Designing a minibinder for a rubrerythrin diiron-binding domain protein

The binder covers a surface of helices and loops that offers aromatic rings, other nonpolar side chains and exposed backbone groups. The target is a rubrerythrin diiron-binding domain-containing protein from Bacillales, and the binder has 77 residues. Every structure and outcome here is a model's prediction, plausible but untested by experiment.

Target sequence: MNLYPGNIIQEYSSYPFAFTPVQYQTQPVLPSYQMYQTNLQAVLPLLRRTIQGERNDELFYDYLIQNAPSNQDKEIITSIRDDERRHRQMFKQMYYALTGQTIESTDSMPFERPPSYLAGIEKAIFGELGAVELYRKIYFTIPYTVFKNMVFEILTDELKHASKYNFLYAKNK

Starting binder sequence: HHDDDDDDDIDELVEEAMSAAMRRAASSDDGDPADNPRIRRIMRRAIRKLRASDENNDRHAELIKMLERLLDMVKAD

Predicted starting complex, target first:
Amino acid sequence: MNLYPGNIIQEYSSYPFAFTPVQYQTQPVLPSYQMYQTNLQAVLPLLRRTIQGERNDELFYDYLIQNAPSNQDKEIITSIRDDERRHRQMFKQMYYALTGQTIESTDSMPFERPPSYLAGIEKAIFGELGAVELYRKIYFTIPYTVFKNMVFEILTDELKHASKYNFLYAKNK
Amino acid sequence: HHDDDDDDDIDELVEEAMSAAMRRAASSDDGDPADNPRIRRIMRRAIRKLRASDENNDRHAELIKMLERLLDMVKAD
Repeated sequence: MNLYPGNIIQEYSSYPFAFTPVQYQTQPVLPSYQMYQTNLQAVLPLLRRTIQGERNDELFYDYLIQNAPSNQDKEIITSIRDDERRHRQMFKQMYYALTGQTIESTDSMPFERPPSYLAGIEKAIFGELGAVELYRKIYFTIPYTVFKNMVFEILTDELKHASKYNFLYAKNK
Repeated sequence: HHDDDDDDDIDELVEEAMSAAMRRAASSDDGDPADNPRIRRIMRRAIRKLRASDENNDRHAELIKMLERLLDMVKAD
């Protein structure tokens, strides 16, 4: 598999592909207390950002589903919405595990309906790509491998969603 | 397996406990109820080992707090 354009072709030859946990674990399983404290303080505000905007996100998905021109579009958008609901719960659970506090989404901004279905799809593409950038920062900052693995799953799902929205845009342009 | 790995054994048990608990808590499906008691036993064992250790008291205190929160998330049947 070519992971870089015009550079190096790497192919994972073993299935389940390339996962050799012992050989990737050159770091201690658990961080030192000082490292934990530094990472915790840096990551908490990022986690709080991931949880916000729930009502507006739901209204946005409702708009896209209601205005989707086919059942295929509706099913794809519904699958993305369901993933995002699960991701929000996962972030809330990580936040509680790390702090002992529950956190609720707030509706501080009014919902701005897209002017059209395709404009909404375009907004969704860049929303997913922005989420990738945020979740990558969380991935590198969050303490404990268990939480890094959860964030990695969420991060790669956002890339999957961006690809699905691109398909919907191309299909309906 | 060897005496000089006791701290490594605790770390691996804690990581196993946290991973099992977070995967169970992250699932919205009501999985096999028999798994919750097993996961809770792993967490309690990790807590007991952390409490019995004389080293890394601040680190262990934070891990104990986290494991107790995870026990709240993975309910007994």

The binder's first helix runs from the target's V29 and L30 past Y144 and V146 to Q93. Its third helix meets the target's Y33, Y36, Y144, F147 and the stretch from Y96 to G100. All mutations are in the binder. Each variant is built on and compared with the working design, the best so far, which is initially the starting sequence.

What happens with D8Q in a loop, A25L in the first helix and L70I in the third? The variant is a better predicted binder and becomes the working design. I70 rests against the target's A97, which L70 only grazed, and the binder's A26 gains contact with the target's M90. L25 only brushes the target's Q93, to which A25 made a backbone hydrogen bond, and position 8 makes no lasting contact either way. Some packing on the target's M94 and L98 is lost. Isoleucine's branch near the backbone may fit better beside a small alanine, but no mutation can be credited alone.

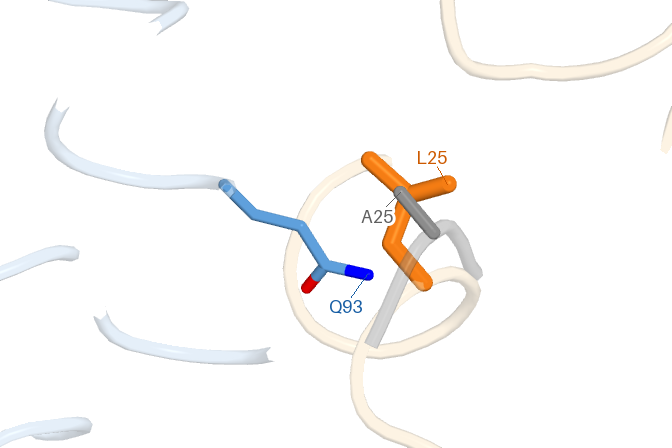
A25L beside the target's Q93, with the old side chain gray, the new one orange and target residues blue. Each close-up shows one of several predicted models, with close polar atoms joined by dashes; the description keeps to bonds found in a majority of the models.

How do D58E and D72L, both in the third helix, fare? Predicted binding is about the same, and neither is kept. Glutamate at 58 lies against the target's Y33 as aspartate did, while leucine at 72, like aspartate, hardly reaches the target's Y96. Neither finds a new partner.

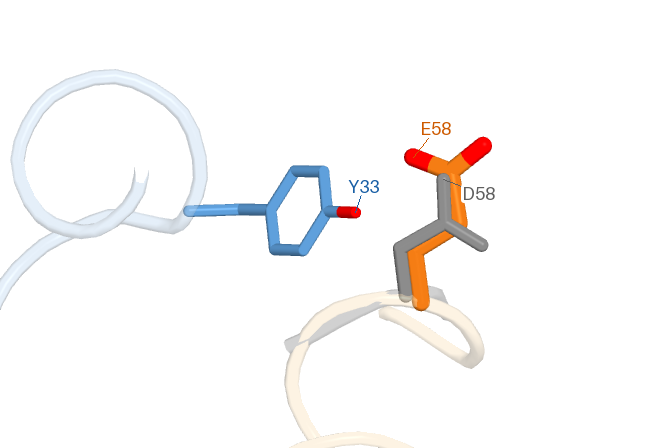
D58E next to the target's Y33.

What follows from E15F, L25T and R69H? This is a far poorer predicted binder, with no reliable placement on the target. In the working design, E15 touches the target's V29 and L25 skims its Q93. R69 does more, lying along the target's Y96, A97, T99 and G100 and hydrogen bonding to the backbone of A97 and L98. Arginine can donate several hydrogen bonds to carbonyls exposed at a helix end, and the shorter histidine probably cannot match it.

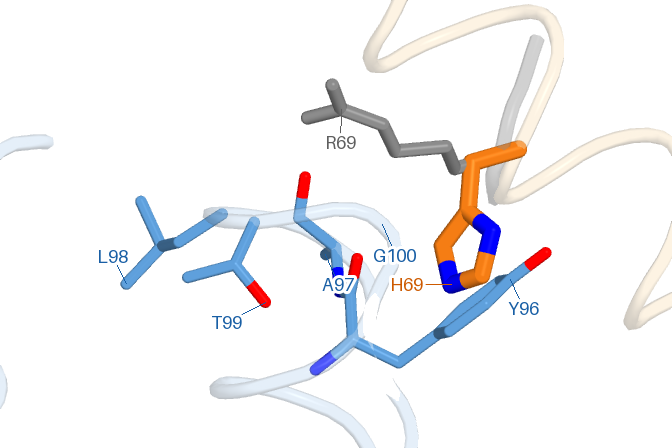
R69H with the target's residues Y96 through G100.

Suppose the first helix takes D11M, M18Q and M22H: what then? The result is a much poorer predicted binder. The binder shifts, and although M11 retains contact with the target's L30, Q18 keeps only V146 of the target's Y144 and V146 pair. M22 lay among the target's Q93, V146, F147 and M150, whereas H22 touches N149 and M150 and hydrogen bonds to E153. That bond apparently does not repay the loss of two methionines from a largely nonpolar patch.

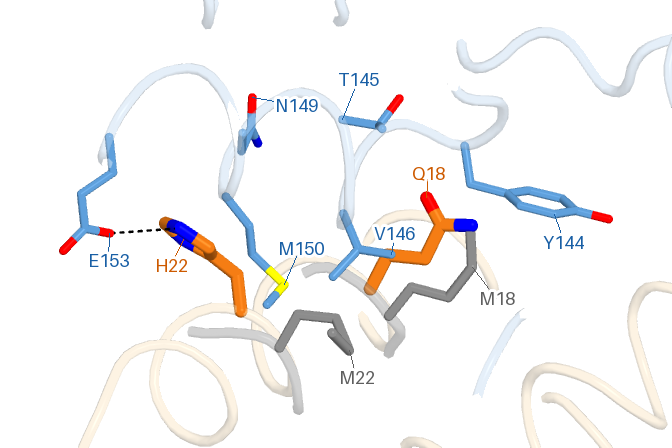
M22H and M18Q with the target's Y144, T145, V146, N149, M150 and E153.

What is the effect of D11W, M18V and M73T? Together they make a far poorer predicted binder. W11 touches the target's L30 just as D11 did. V18 holds the target's V146 but loses Y144, and T73 holds the target's Y96 but loses Q93 and A97. The binder's M22 also parts from the target's V146. Both new short side chains seem to lack methionine's reach, and both are less suited to a helix.

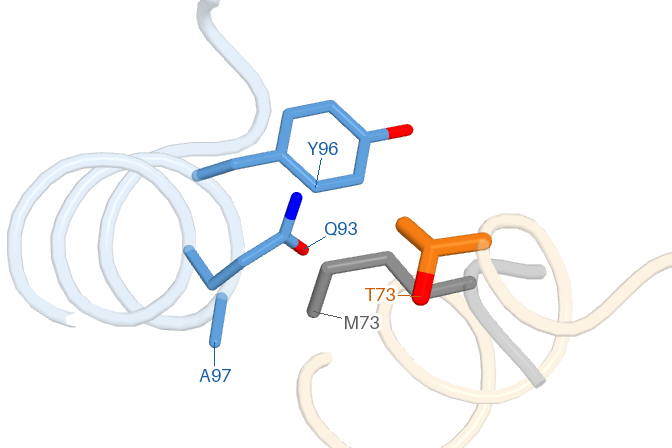
M73T near the target's Q93, Y96 and A97.

Where do L63I and M66S in the third helix lead? They give a much poorer predicted binder that the model cannot place with confidence. L63 had packed against the target's L30 and Y144, and M66 against its A97, Y144 and F147. A small, polar serine would cover that nonpolar site badly, though isoleucine's different shape at 63 may also contribute.

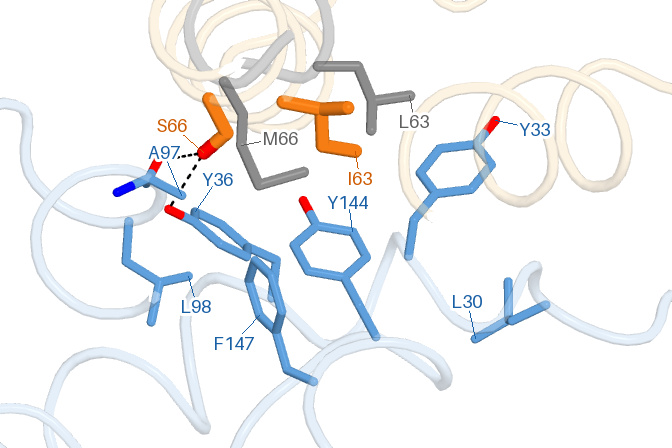
M66S and L63I among the target's L30, Y33, Y36, A97, L98, Y144 and F147.

What about M18R, M22E and R59E? The variant is a far poorer predicted binder, and its position on the target is uncertain. R59 had touched the target's S32, while the two methionines covered the patch around the target's Y144, V146, F147 and M150. Burying charges there would mean stripping away their water, a likely cost whatever the charge reversal at 59 does.

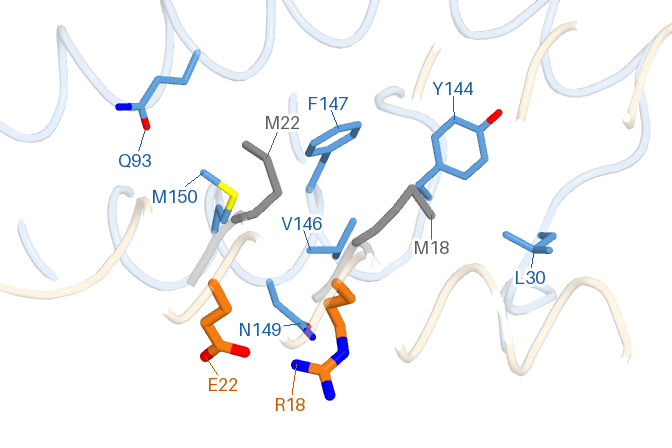
M22E and M18R with target residues including Y144, V146, F147 and M150.

How does M22F paired with D58E compare? It is neither a better nor a poorer predicted binder to any clear degree, so the working design stays. F22 preserves methionine's contacts with the target's V146, F147 and M150 while giving up Q93. E58 leaves the target's Y33 and only brushes its Q37, and the binder's A26 and E62 lose the target's M90 and Y33, respectively. An aromatic ring appears to be an acceptable way to cover the patch at 22.

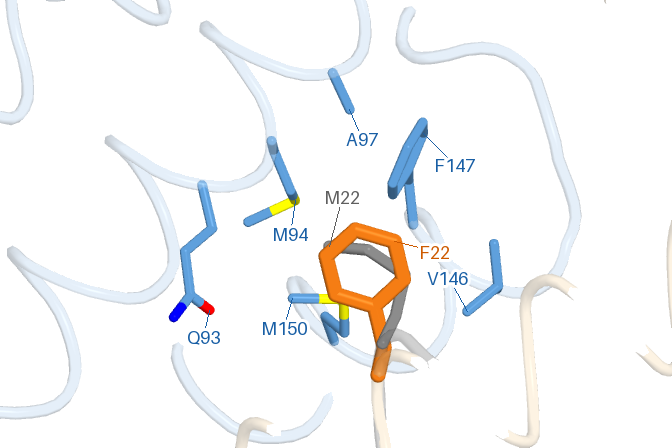
M22F with the target's Q93, M94, A97, V146, F147 and M150.

And if M22F comes with E62M and M73E? This combination is a much poorer predicted binder. F22 keeps all of methionine's partners and adds the target's A97, but the binder shifts. Position 62 moves from the target's Y33 and Y36 to its L40 and Q41, and E73 hydrogen bonds to the target's Y96 while losing Q93 and A97. Since F22 was tolerated before, suspicion falls on the other two mutations or on the combination.

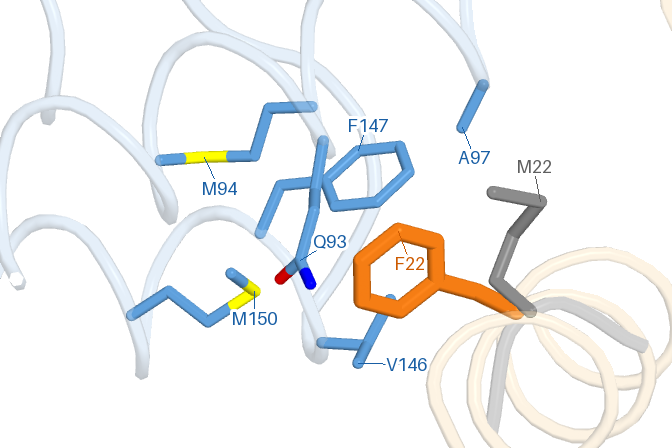
M22F shown against the target's Q93, M94, A97, V146, F147 and M150.

What comes of A26G and R69K? A far poorer predicted binder results, with no dependable bound arrangement. A26 had touched the target's M90 and made a backbone hydrogen bond to its R86; glycine removes the methyl group and tends to loosen a helix. Lysine preserves the charge of R69 but lacks the broad, flat tip that bonded to the backbone of the target's A97 and L98. Either loss could be responsible.

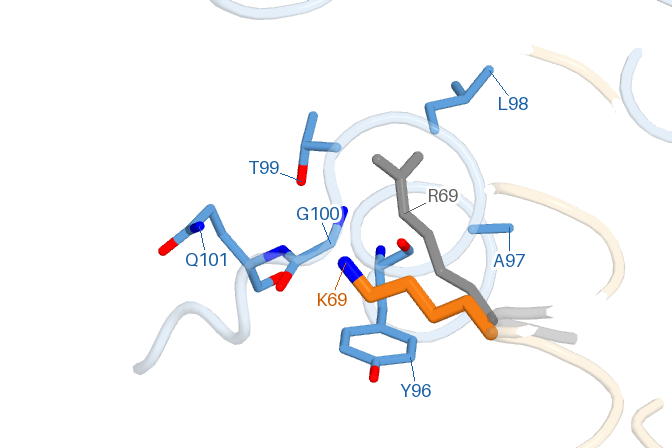
R69K beside the target's residues Y96 through Q101.

How do E15V, the loop mutation S28D and M73T turn out? The variant is a poorer predicted binder. V15 adds the target's L30 to the existing V29 contact, and D28 forms a salt bridge with the target's R86, which S28 simply touched. T73 again keeps only the target's Y96, losing Q93 and A97. That loss may outweigh the gains, since a salt bridge on a flexible loop is often worth little.

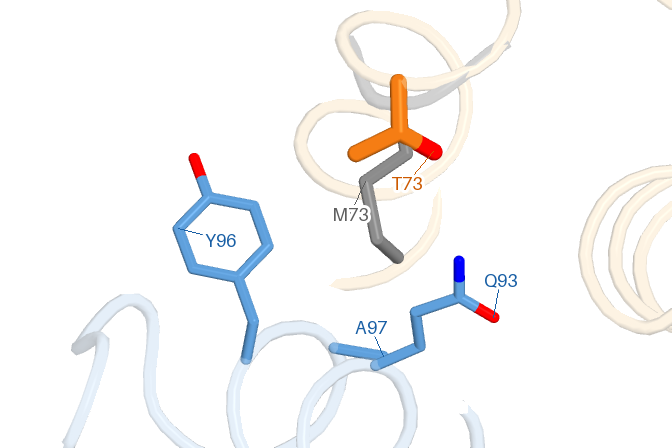
M73T with the target's Q93, Y96 and A97.

What do A26W, M66Y and R69V do together? They yield a far poorer predicted binder, for which no trustworthy placement emerges. Large rings replace A26, next to the target's M90, and M66, next to the target's A97, Y144 and F147, and may crowd both sites. Valine at 69 also has no side-chain donor for the backbone of the target's A97 and L98.

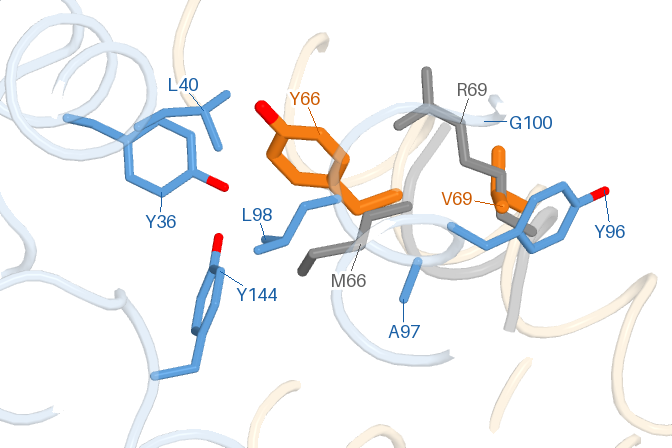
M66Y and R69V with the target's Y36, L40, Y96, A97, L98, G100 and Y144.

What is the outcome of A26F and M66F? This too is a much poorer predicted binder. F26 touches the target's M90, Q93 and M150, though the backbone bond from A26 to the target's R86 is gone. F66 has the same target partners as methionine: A97, Y144 and F147. The contacts do not explain so large a drop, although rigid rings may strain the fit.

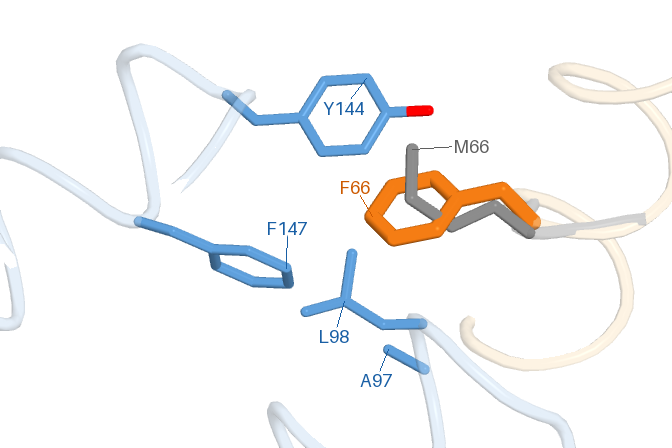
M66F against the target's A97, L98, Y144 and F147.

How does the design respond to M18W, M22V and R69L? It becomes a far poorer predicted binder, with no convincing position on the target. The patch around the target's V146 and F147 now faces a bulkier residue at 18 and a shorter one at 22, and leucine cannot supply the hydrogen bonds of R69. All three replacements are nonpolar, so that property alone seems insufficient.

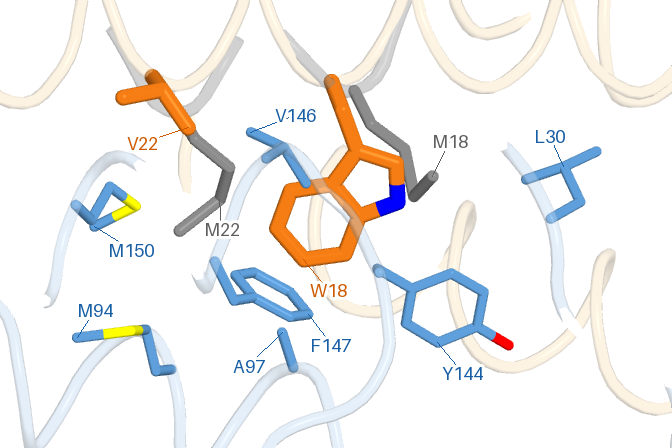
M22V and M18W with target residues including Y144, V146, F147 and M150.

What happens with E15H and M66V? The pair makes a better predicted binder, and both mutations enter the working design. Position 15 trades the target's V29 for its T145 and V146, while V66 keeps methionine's contacts with the target's A97, Y144 and F147. The binder's M18 now reaches the target's F147, and its R59 touches the target's Y33 and hydrogen bonds to the P31 backbone. Compact valine may let the helices settle closer while still giving the nonpolar cover that serine could not, but its share cannot be separated from histidine's.

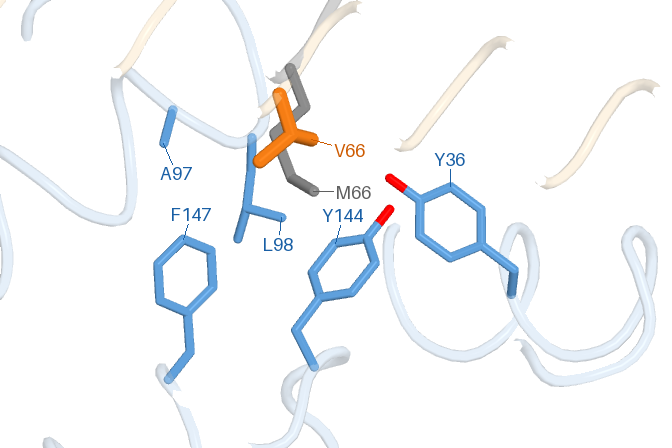
M66V among the target's Y36, A97, L98, Y144 and F147.

What do S19A, A61R and D72K bring? Predicted binding hardly changes, and they are not adopted. A19 packs against the target's V146, which serine only grazed, but the binder's I70 loses the target's F147. Position 61 has no lasting target contact either way, and 72 still only skims the target's Y96, which may be why new charges there are tolerated.

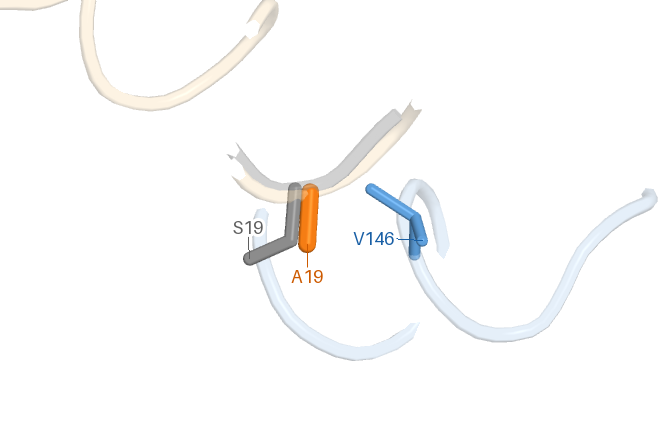
S19A next to the target's V146.

What results from D11E, S19A and R59G? The variant is about as good a predicted binder as the working design, which is retained. Position 11 loses a faint contact with the target's Q27, and A19 again meets the target's V146. R59 lay along the target's L30 through Y33 and bonded to the P31 backbone, whereas glycine scarcely touches Y33. Those arginine contacts seem dispensable, unless the other mutations compensate.

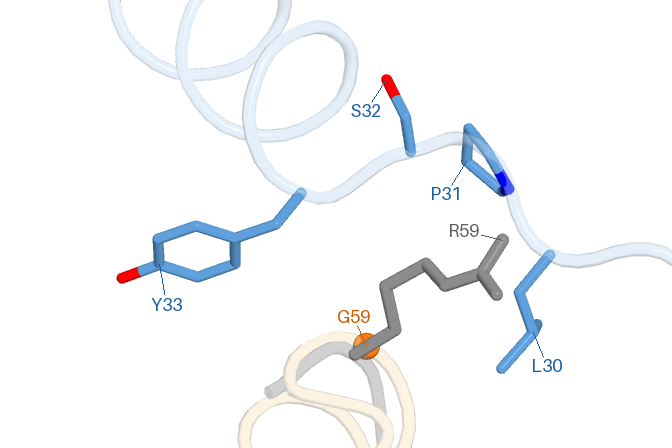
R59G with the target's L30, P31, S32 and Y33.

The best design overall carries D8Q, E15H, A25L, M66V and L70I. It is a better predicted binder than the start, and its interface is modelled with confidence.

Final binder sequence: HHDDDDDQDIDELVHEAMSAAMRRLASSDDGDPADNPRIRRIMRRAIRKLRASDENNDRHAELIKVLERILDMVKAD

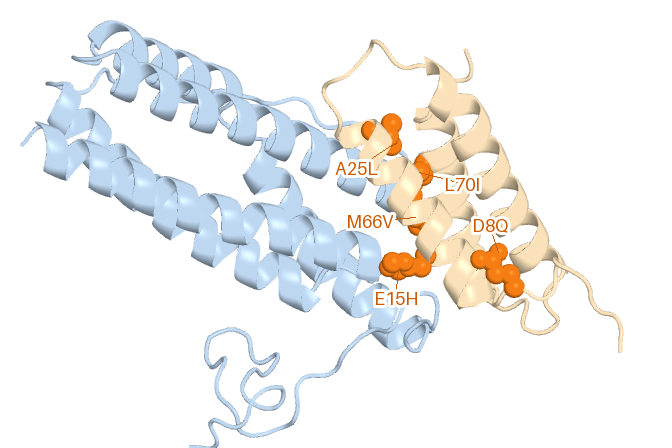
The final complex, with the target pale blue, the binder pale orange and side chains that differ from the start as orange spheres.

The predictions favor well-fitted nonpolar cover of the target's A97, Y144, V146, F147 and M150. On the binder's first helix, that means methionine at 18, methionine or phenylalanine at 22 and a small alanine at 26, with histidine at 15 beside the target's T145 and V146. On the third helix, it means leucine at 63, compact valine at 66, isoleucine at 70 and a long methionine at 73 reaching the target's Q93 and Y96. Glutamate at 62 stays against the target's Y33 and Y36. Arginine is favored at 69, where it bonds to the backbone of the target's A97 and L98; every variant that replaced it lacked a reliable placement. Binder positions 58, 61 and 72 look more forgiving, as does 59 in the final design.

Because mutations came in groups, these preferences are inferences. The predictions argue against polar or charged residues at binder positions 18 and 22, aromatic rings at 26 and 66, serine at 66, threonine or glutamate at 73, and any of the tested substitutes for R69.